# Minibinder mutations against a Bacteroidota DUF493 protein

A phenylalanine sits where a polar loop runs into a strand of the target, a DUF493 domain-containing protein from Bacteroidota. Four side chains of the starting design, a 93-residue minibinder, gather around its ring. The structures here are computed, and each mutation's effect is likewise inferred from prediction rather than measured.

Target sequence: MSEGTFDKLREQLELQEWPNVYLFKFIVPNTPHLLAQTTALFDETAHIQFHESSNAKFVSVSVKEMMLDVDSIIEVYNKAQKIEGIISL

Starting design: SLRDLLVDIIEEFLKKFGPPDRIELVLENAKNNPEKFESFVLTIGIFFDKGVVGSSSELRSKFKKLIPFFSSEQIKEIKDDAKDFMELLFEEN

Modelled complex:
């Protein structure tokens, strides 16, 4: 699991210049606990958008944030992996 | 194995229908924790088996191999949720 984790994504991100704006997107089940865990990945200044599915079973969480480097982006995804039911897009 | 089949289905789907800049992210997530993607993969397979989102003989064939790994109750629950999940998957950012 840890061997090779996000290596190809890292290679792609390193083709860009940093700091830069990065768009995170997640889909989570629509429960208050999982939504709170997802928003806690970011600080209070983050611009977070939520969109519910038509039957309110899932929520997409979109975050535009200034990221200093590739390592900081990968760390968000590593933390997101620990959230049950989250899909990182 | 189930893990390998899940990753294989995800890769084939993303090549045909996914955003090109996110393929590696989703693949790496799936490889690291394939259990999180069981519902996602079943959702894809149900949509292609029904012909709802178009046709892919490769995905249908792979989906048929996947079905025995899941109970009827798991499949039924995913059918109820599948449309909602796909709405968010294909929404514009």
């Amino acid at each position: 699991m840890s061997e090779g984790t996000f290596d190809k994504l890292r290679e792609q991100l390193e083709l860009q210049e940093w700091p830069n704006v990065y768009l995170f997107k997640f889909i989570v089940p629509n429960t208050p606990h999982l939504l709170a865990q997802t928003t806690a990945l970011f600080d209070e200044t983050a611009h977070i958008q939520f969109h519910e599915s038509s039957n309110a079973k899932f929520v997409s969480v979109s975050v535009k944030e200034m990221m200093l480097d590739v390592d900081s982006i990968i760390e968000v995804y590593n933390k997101a992996q620990k959230i049950e039911g989250i899909i990182s897009l | 194995s189930l893990r390998d089949l899940l990753v294989d289905i995800i890769e084939e789907f993303l090549k045909k229908f996914g955003p090109p800049d996110r393929i590696e992210l989703v693949l790496e997530n799936a490889k690291n924790n394939p259990e999180k993607f069981e519902s996602f993969v079943l959702t894809i397979g149900i949509f292609f088996d029904k012909g709802v989102v178009g046709s892919s003989s490769e995905l249908r064939s792979k989906f048929k191999k996947l079905i025995p790994f899941f109970s009827s109750e798991q499949i039924k629950e995913i059918k109820d949720d599948a449309k909602d999940f796909m709405e968010l998957l294909f929404e514009e950012n």

That phenylalanine is the target's F58. Binder helix 5 covers it, neighbouring I27 and the loop from S53 to K57. Binder helix 2 meets the target's F6, L9 and Y77, while helix 3 reaches its Q81 and I87.

## L to V at position 25

With L to V at position 25, predicted affinity for the target increases. In binder helix 2, valine keeps leucine's contacts with target L9, Y77 and L89 but gives up F6 and S88. Binder N29 now reaches S88, so the smaller side chain may let the helix settle better. V25 is carried forward.

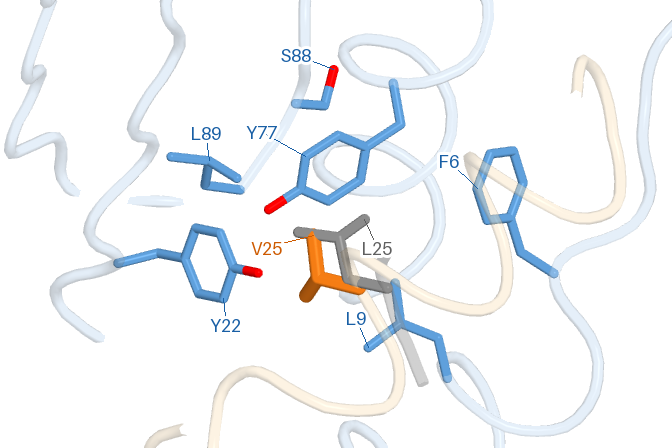
L to V at position 25 near target F6, L9, Y77 and L89, with the old side chain gray, the new one orange and target residues blue. In every panel, a dashed line is a polar contact in that particular model; the text counts only contacts that most of the models share.

## V to I at position 25

Against the best design so far, the variant with V to I at position 25 is predicted to be the weaker binder. Isoleucine touches the same target residues, but binder E28 loses target K8 and binder N29 loses target S88. Like leucine, it may be too bulky here. Valine stays.

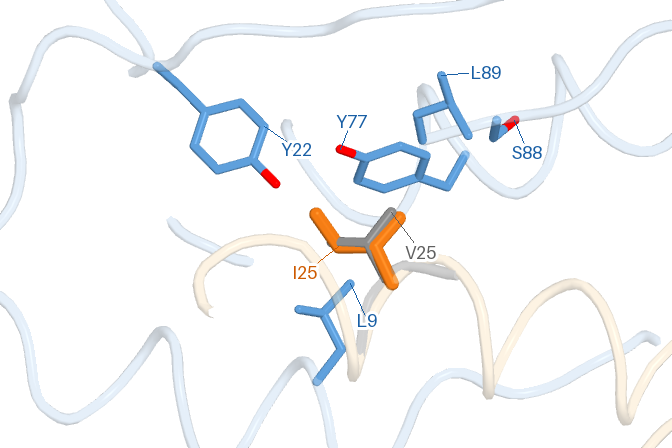
V to I at position 25 near target L9, Y77 and L89.

## K to L at position 36, F to I at position 37

K to L at position 36 and F to I at position 37 together make predicted binding much weaker. In binder helix 3, L36 trades lysine's hydrogen bonds to the target backbone at Q81 and I83 for contact with I87. Binder I37 loses the phenylalanine's hold on target I87. Either loss could matter, and both mutations are dropped.

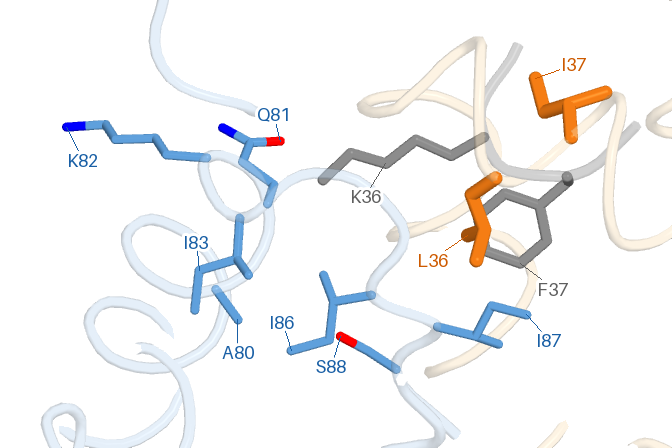
K to L at position 36 and F to I at position 37 near target Q81, I83 and I87.

## K to Q at position 36

According to the prediction, K to Q at position 36 makes the binder better at holding the target. Glutamine preserves the hydrogen bonds to the target backbone at Q81 and I83 and also rests against Q81, to which binder N29 now bonds too. A neutral donor seems to suit this spot. Q36 is kept.

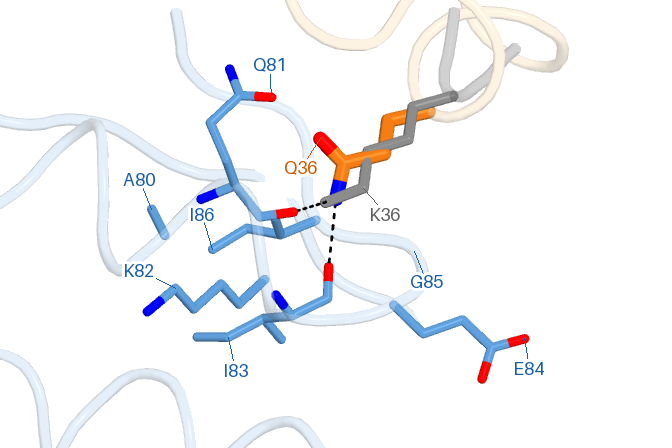
K to Q at position 36 near target Q81 and I83.

## N to Q at position 93

N to Q at position 93 is predicted to be neutral for binding. At the binder's C-terminus, asparagine lies against target L23, whereas glutamine only grazes target K25. This end of the chain probably contributes little, and N93 remains.

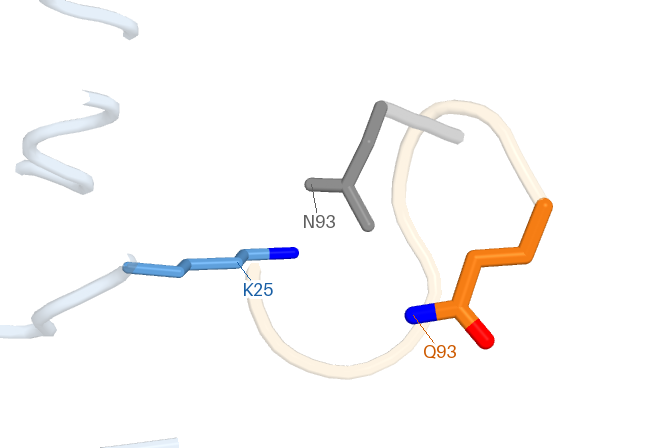
N to Q at position 93 near target K25, with the old binder overlaid on the new pose.

## L to R at position 88

With L to R at position 88, predicted affinity falls sharply. The leucine, in binder helix 5, nestles among target I27, H51, S53, F58, V59 and S60. Arginine reaches most of these and E52, but loses V59 and a backbone hydrogen bond to target K25. Burying a charge beside I27 and F58 is probably costly. Leucine stays.

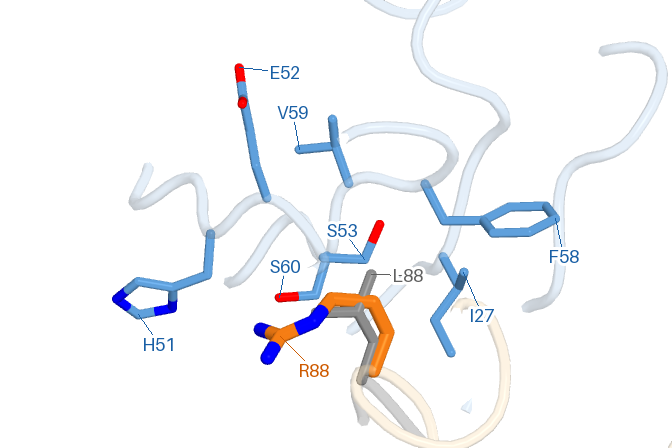
L to R at position 88 near target I27, H51, F58 and S60.

## D to E at position 84

The variant with D to E at position 84 is expected to bind about as well as the best design so far. From binder helix 5, aspartate hydrogen bonds to target S53 and N55 and the loop's backbone. Glutamate does likewise and adds bonds to S54 and A56, without evident benefit. Either acid seems adequate, and D84 is retained.

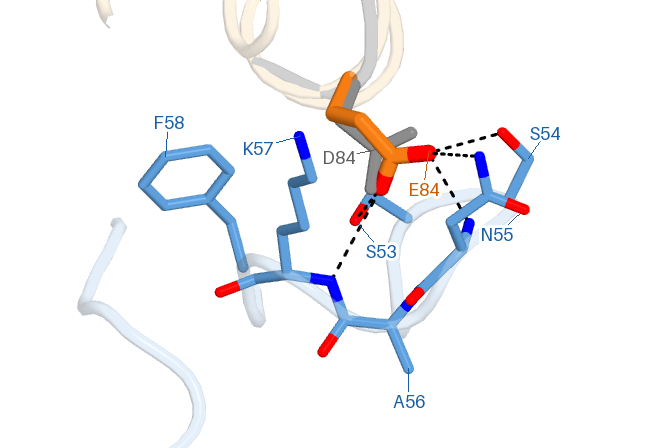
D to E at position 84 beside the target loop from S53 to K57.

## N to Q at position 32, F to Y at position 37

N to Q at position 32 and F to Y at position 37 make predicted binding stronger. In binder helix 2, Q32 keeps asparagine's hydrogen bond to target T5 and extends to G4 and F6. Binder Y37 still covers target I87, and its hydroxyl offers a new bond to the S88 backbone. The gain cannot be assigned to either alone, and both are carried forward.

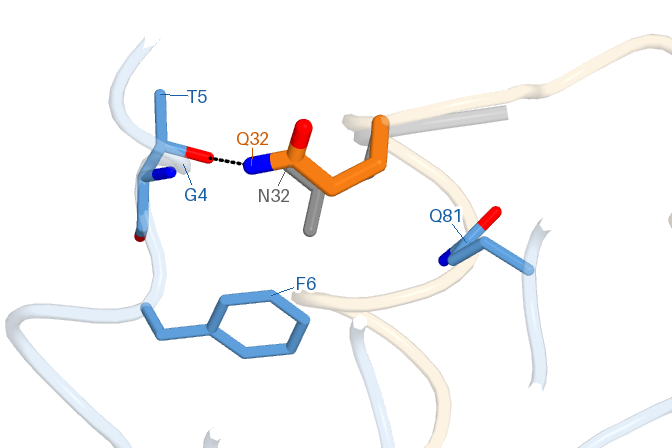
N to Q at position 32 near target G4, T5 and F6.

## R to N at position 22, D to P at position 84

In the model, R to N at position 22 with D to P at position 84 leaves the binder far worse at holding the target. Binder N22, in a loop, touches target L89 but lacks arginine's hydrogen bonds to the L23 and L89 backbone. Binder P84 merely touches target N55, losing the aspartate's bonds, and proline may also distort helix 5. Neither is kept.

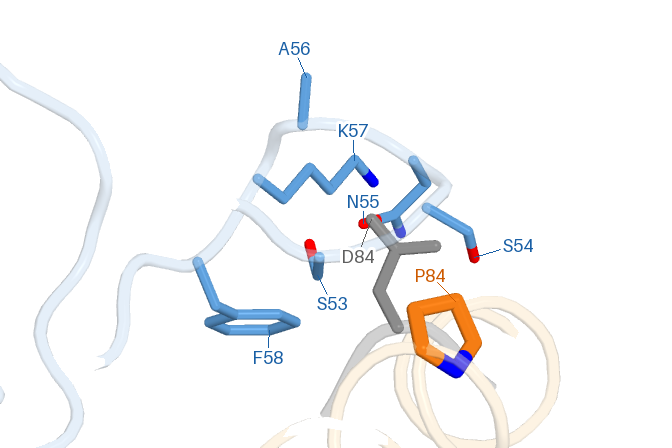
D to P at position 84 near target S53, N55, K57 and F58.

## R to M at position 22

The predicted verdict on R to M at position 22 is neutral. Methionine also gives up the backbone hydrogen bonds and simply leans on target L89. Those bonds therefore look dispensable, which points to proline as the likelier problem in the previous variant without proving it. R22 stays.

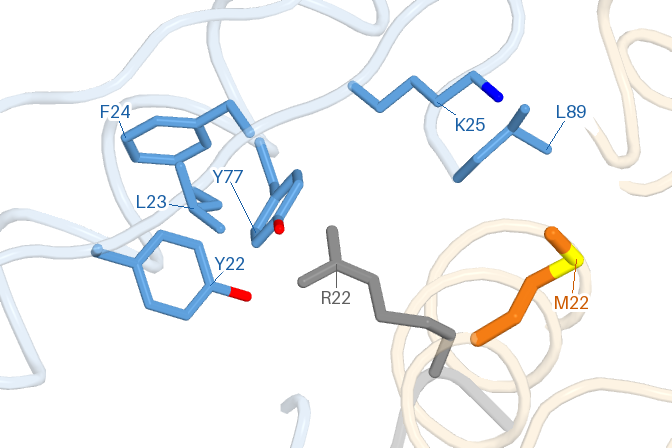
R to M at position 22 near target L23 and L89.

## E to N at position 28

With E to N at position 28, predicted affinity decreases. From binder helix 2, glutamate hydrogen bonds to the target backbone at D7 and K8. Asparagine bonds to the L9 backbone instead. A carboxylate probably suits the exposed backbone NH groups near the start of this target helix better than a shorter, neutral amide. E28 is retained.

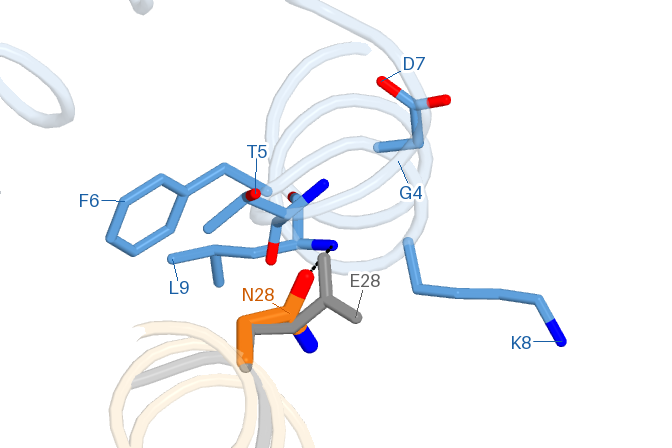
E to N at position 28 beside target residues T5 to L9.

## N to M at position 29, D to R at position 84

The variant with N to M at position 29 and D to R at position 84 is predicted to bind far more weakly than the best design so far. In binder helix 2, M29 still meets target F6, Y77 and S88 but loses the hydrogen bonds to Q81. Binder R84 loses the bonds to the target loop and brings positive charge near its K57. Both plausibly hurt, and neither is kept.

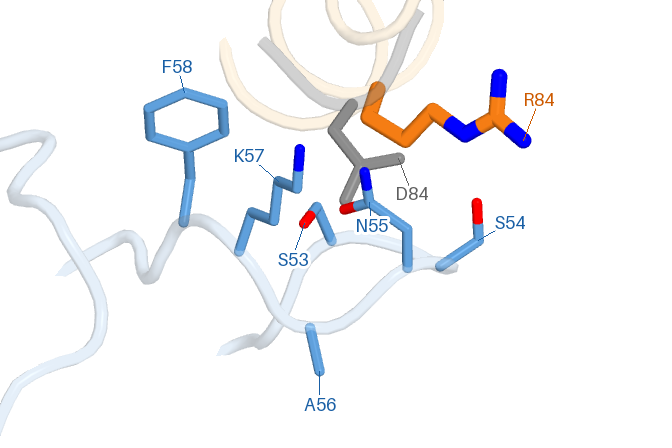
D to R at position 84 near target S53, N55 and K57.

## L to V at position 88

L to V at position 88 makes little difference to predicted binding. Valine keeps target I27, S53, F58 and S60 while letting go of H51, V59 and the backbone bond to K25. Arginine lost that bond too, so nonpolar character seems to matter more than the bond or leucine's reach. L88 remains.

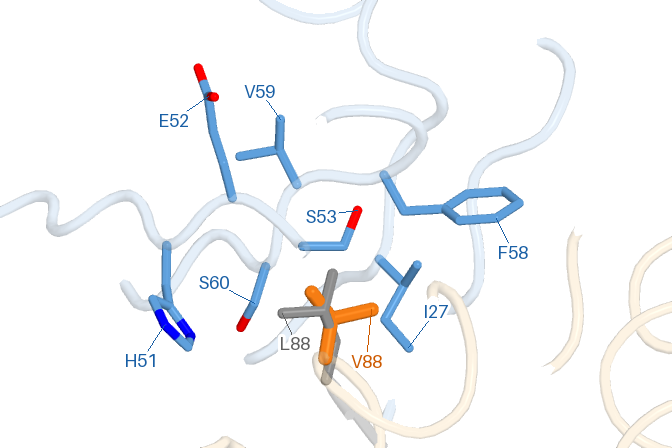
L to V at position 88 near target I27, S53, F58 and S60.

## F to L at position 85

According to the prediction, F to L at position 85 improves the binder's hold on the target. Both side chains project from binder helix 5 against target I27, F58 and I87, so the contacts do not explain the gain. Leucine may simply fit this hydrophobic patch more comfortably than a rigid ring. L85 is carried forward.

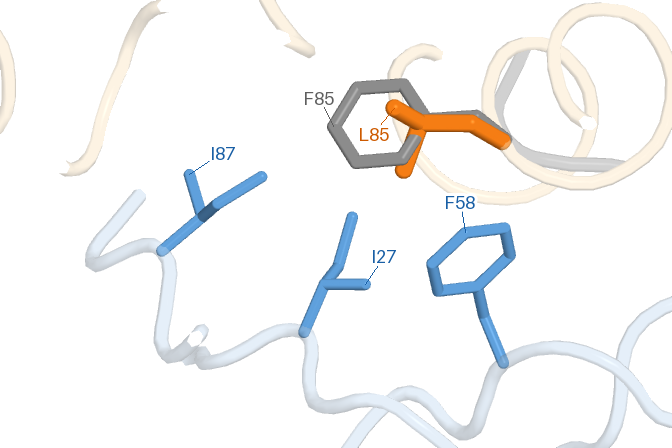
F to L at position 85 near target I27, F58 and I87.

## E to K at position 28

E to K at position 28 is predicted to be strongly destabilizing for binding. Lysine still touches target F6 and K8 but loses glutamate's hydrogen bonds to the backbone from F6 to K8. Acid, amide and base now rank in that order, suggesting that this helix end wants negative charge. Glutamate stays.

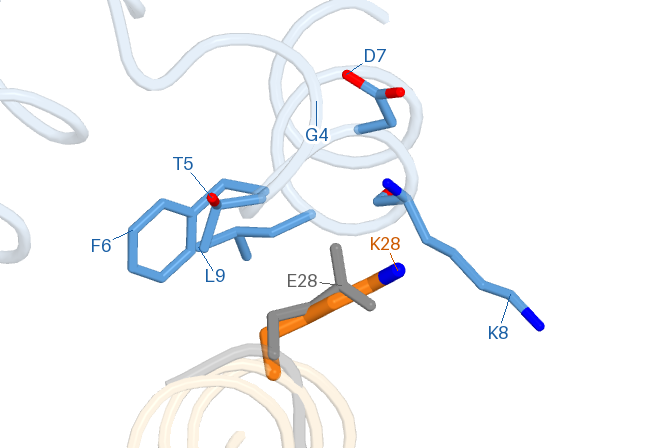
E to K at position 28 near target F6, D7 and K8.

## E to K at position 87, L to W at position 89

With E to K at position 87 and L to W at position 89, both in binder helix 5, predicted affinity drops. Lysine abandons glutamate's hydrogen bonds to target S54. Tryptophan touches target I27 and L89 as leucine did, but binder F40 loses target L89, perhaps through crowding. The effects cannot be separated, and both mutations are discarded.

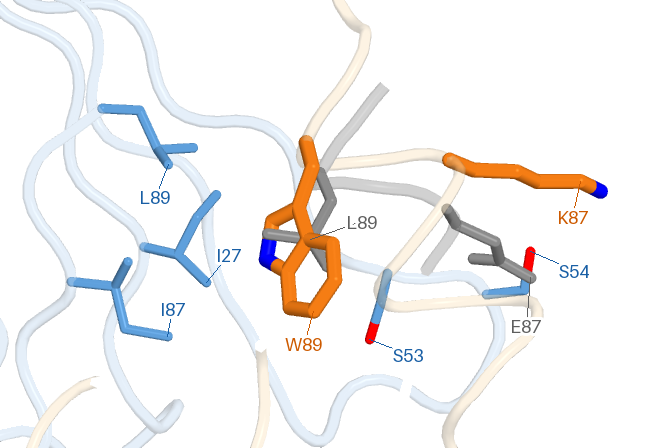
E to K at position 87 and L to W at position 89 near target S54, I27 and L89.

## E to Q at position 24

The variant with E to Q at position 24 is predicted to be about as good a binder as the best design so far. In binder helix 2, glutamine keeps target K8 and L9 and loses Q12. The glutamate has no salt bridge to K8, which may be why its charge seems dispensable. E24 is left in place.

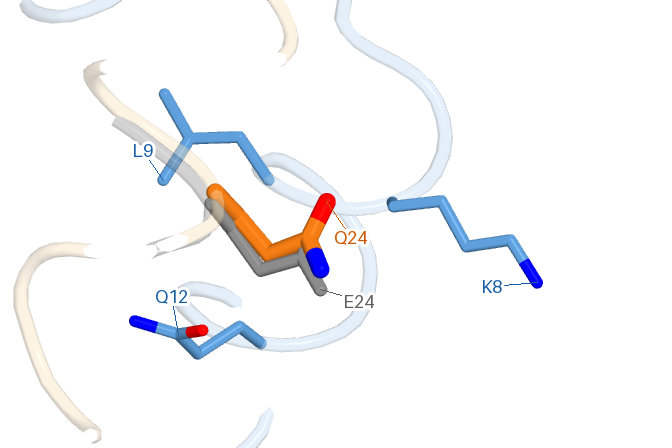
E to Q at position 24 near target K8, L9 and Q12.

## T to K at position 43

T to K at position 43 makes predicted binding much weaker. Threonine, in binder helix 3, has no lasting target contact, whereas lysine reaches target F58. Binder Q36 loses its bond to target Q81, and binder F40 shifts from target L89 to I87. A long, charged side chain probably disturbs this hydrophobic region. T43 stays.

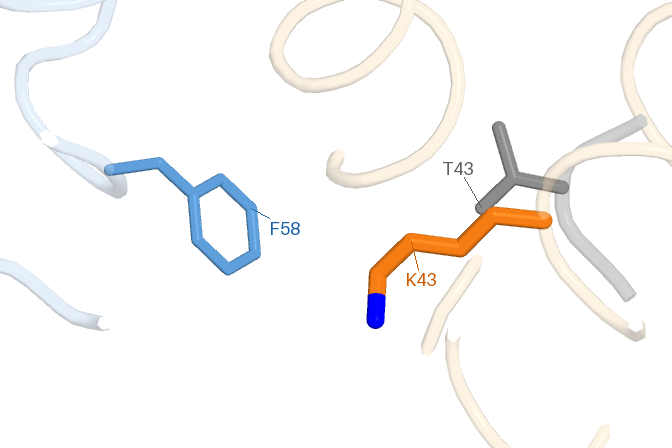
T to K at position 43 near target F58.

## The resulting design

The best design overall carries V25, Q32, Q36, Y37 and L85. It is predicted to bind far better than the start, and its interface is modelled with confidence.

Final design: SLRDLLVDIIEEFLKKFGPPDRIEVVLENAKQNPEQYESFVLTIGIFFDKGVVGSSSELRSKFKKLIPFFSSEQIKEIKDDAKDLMELLFEEN

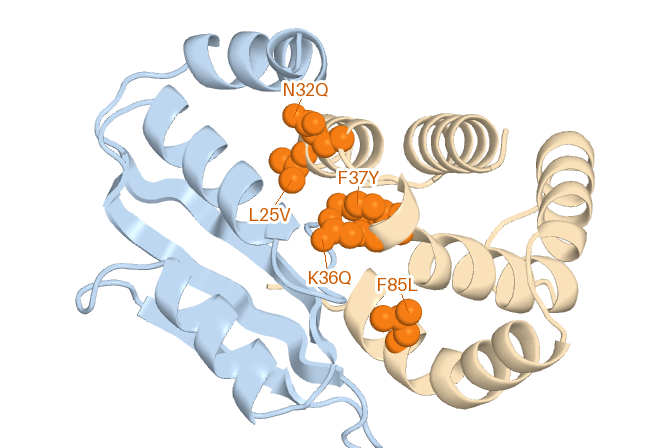
The final complex, with the target pale blue, the binder pale orange and side chains that differ from the start as orange spheres.

## What this target wants

The predictions favor moderately sized nonpolar side chains over target I27, F58 and I87: leucine at binder position 85, and leucine or valine at 88. Against target Y77 and L89, they prefer valine at binder position 25 to leucine or isoleucine.

Around this core, they favor partners for the target's exposed backbone. Binder position 28 does best with glutamate facing target F6 to K8, position 84 accepts either acid for the S53 to K57 loop, and position 36 prefers glutamine beside target Q81 and I83. Binder Q32 and Y37 are supported only as a pair. Positions 22, 24 and 93 tolerate the single mutations tried.

The predictions argue most clearly against lysine at binder positions 28 and 43 and arginine at 88. Replacing the hydrogen-bonding side chains at 29, 36, 84 or 87 with nonpolar or oppositely charged ones also looks unfavorable, though that evidence comes only from paired mutations.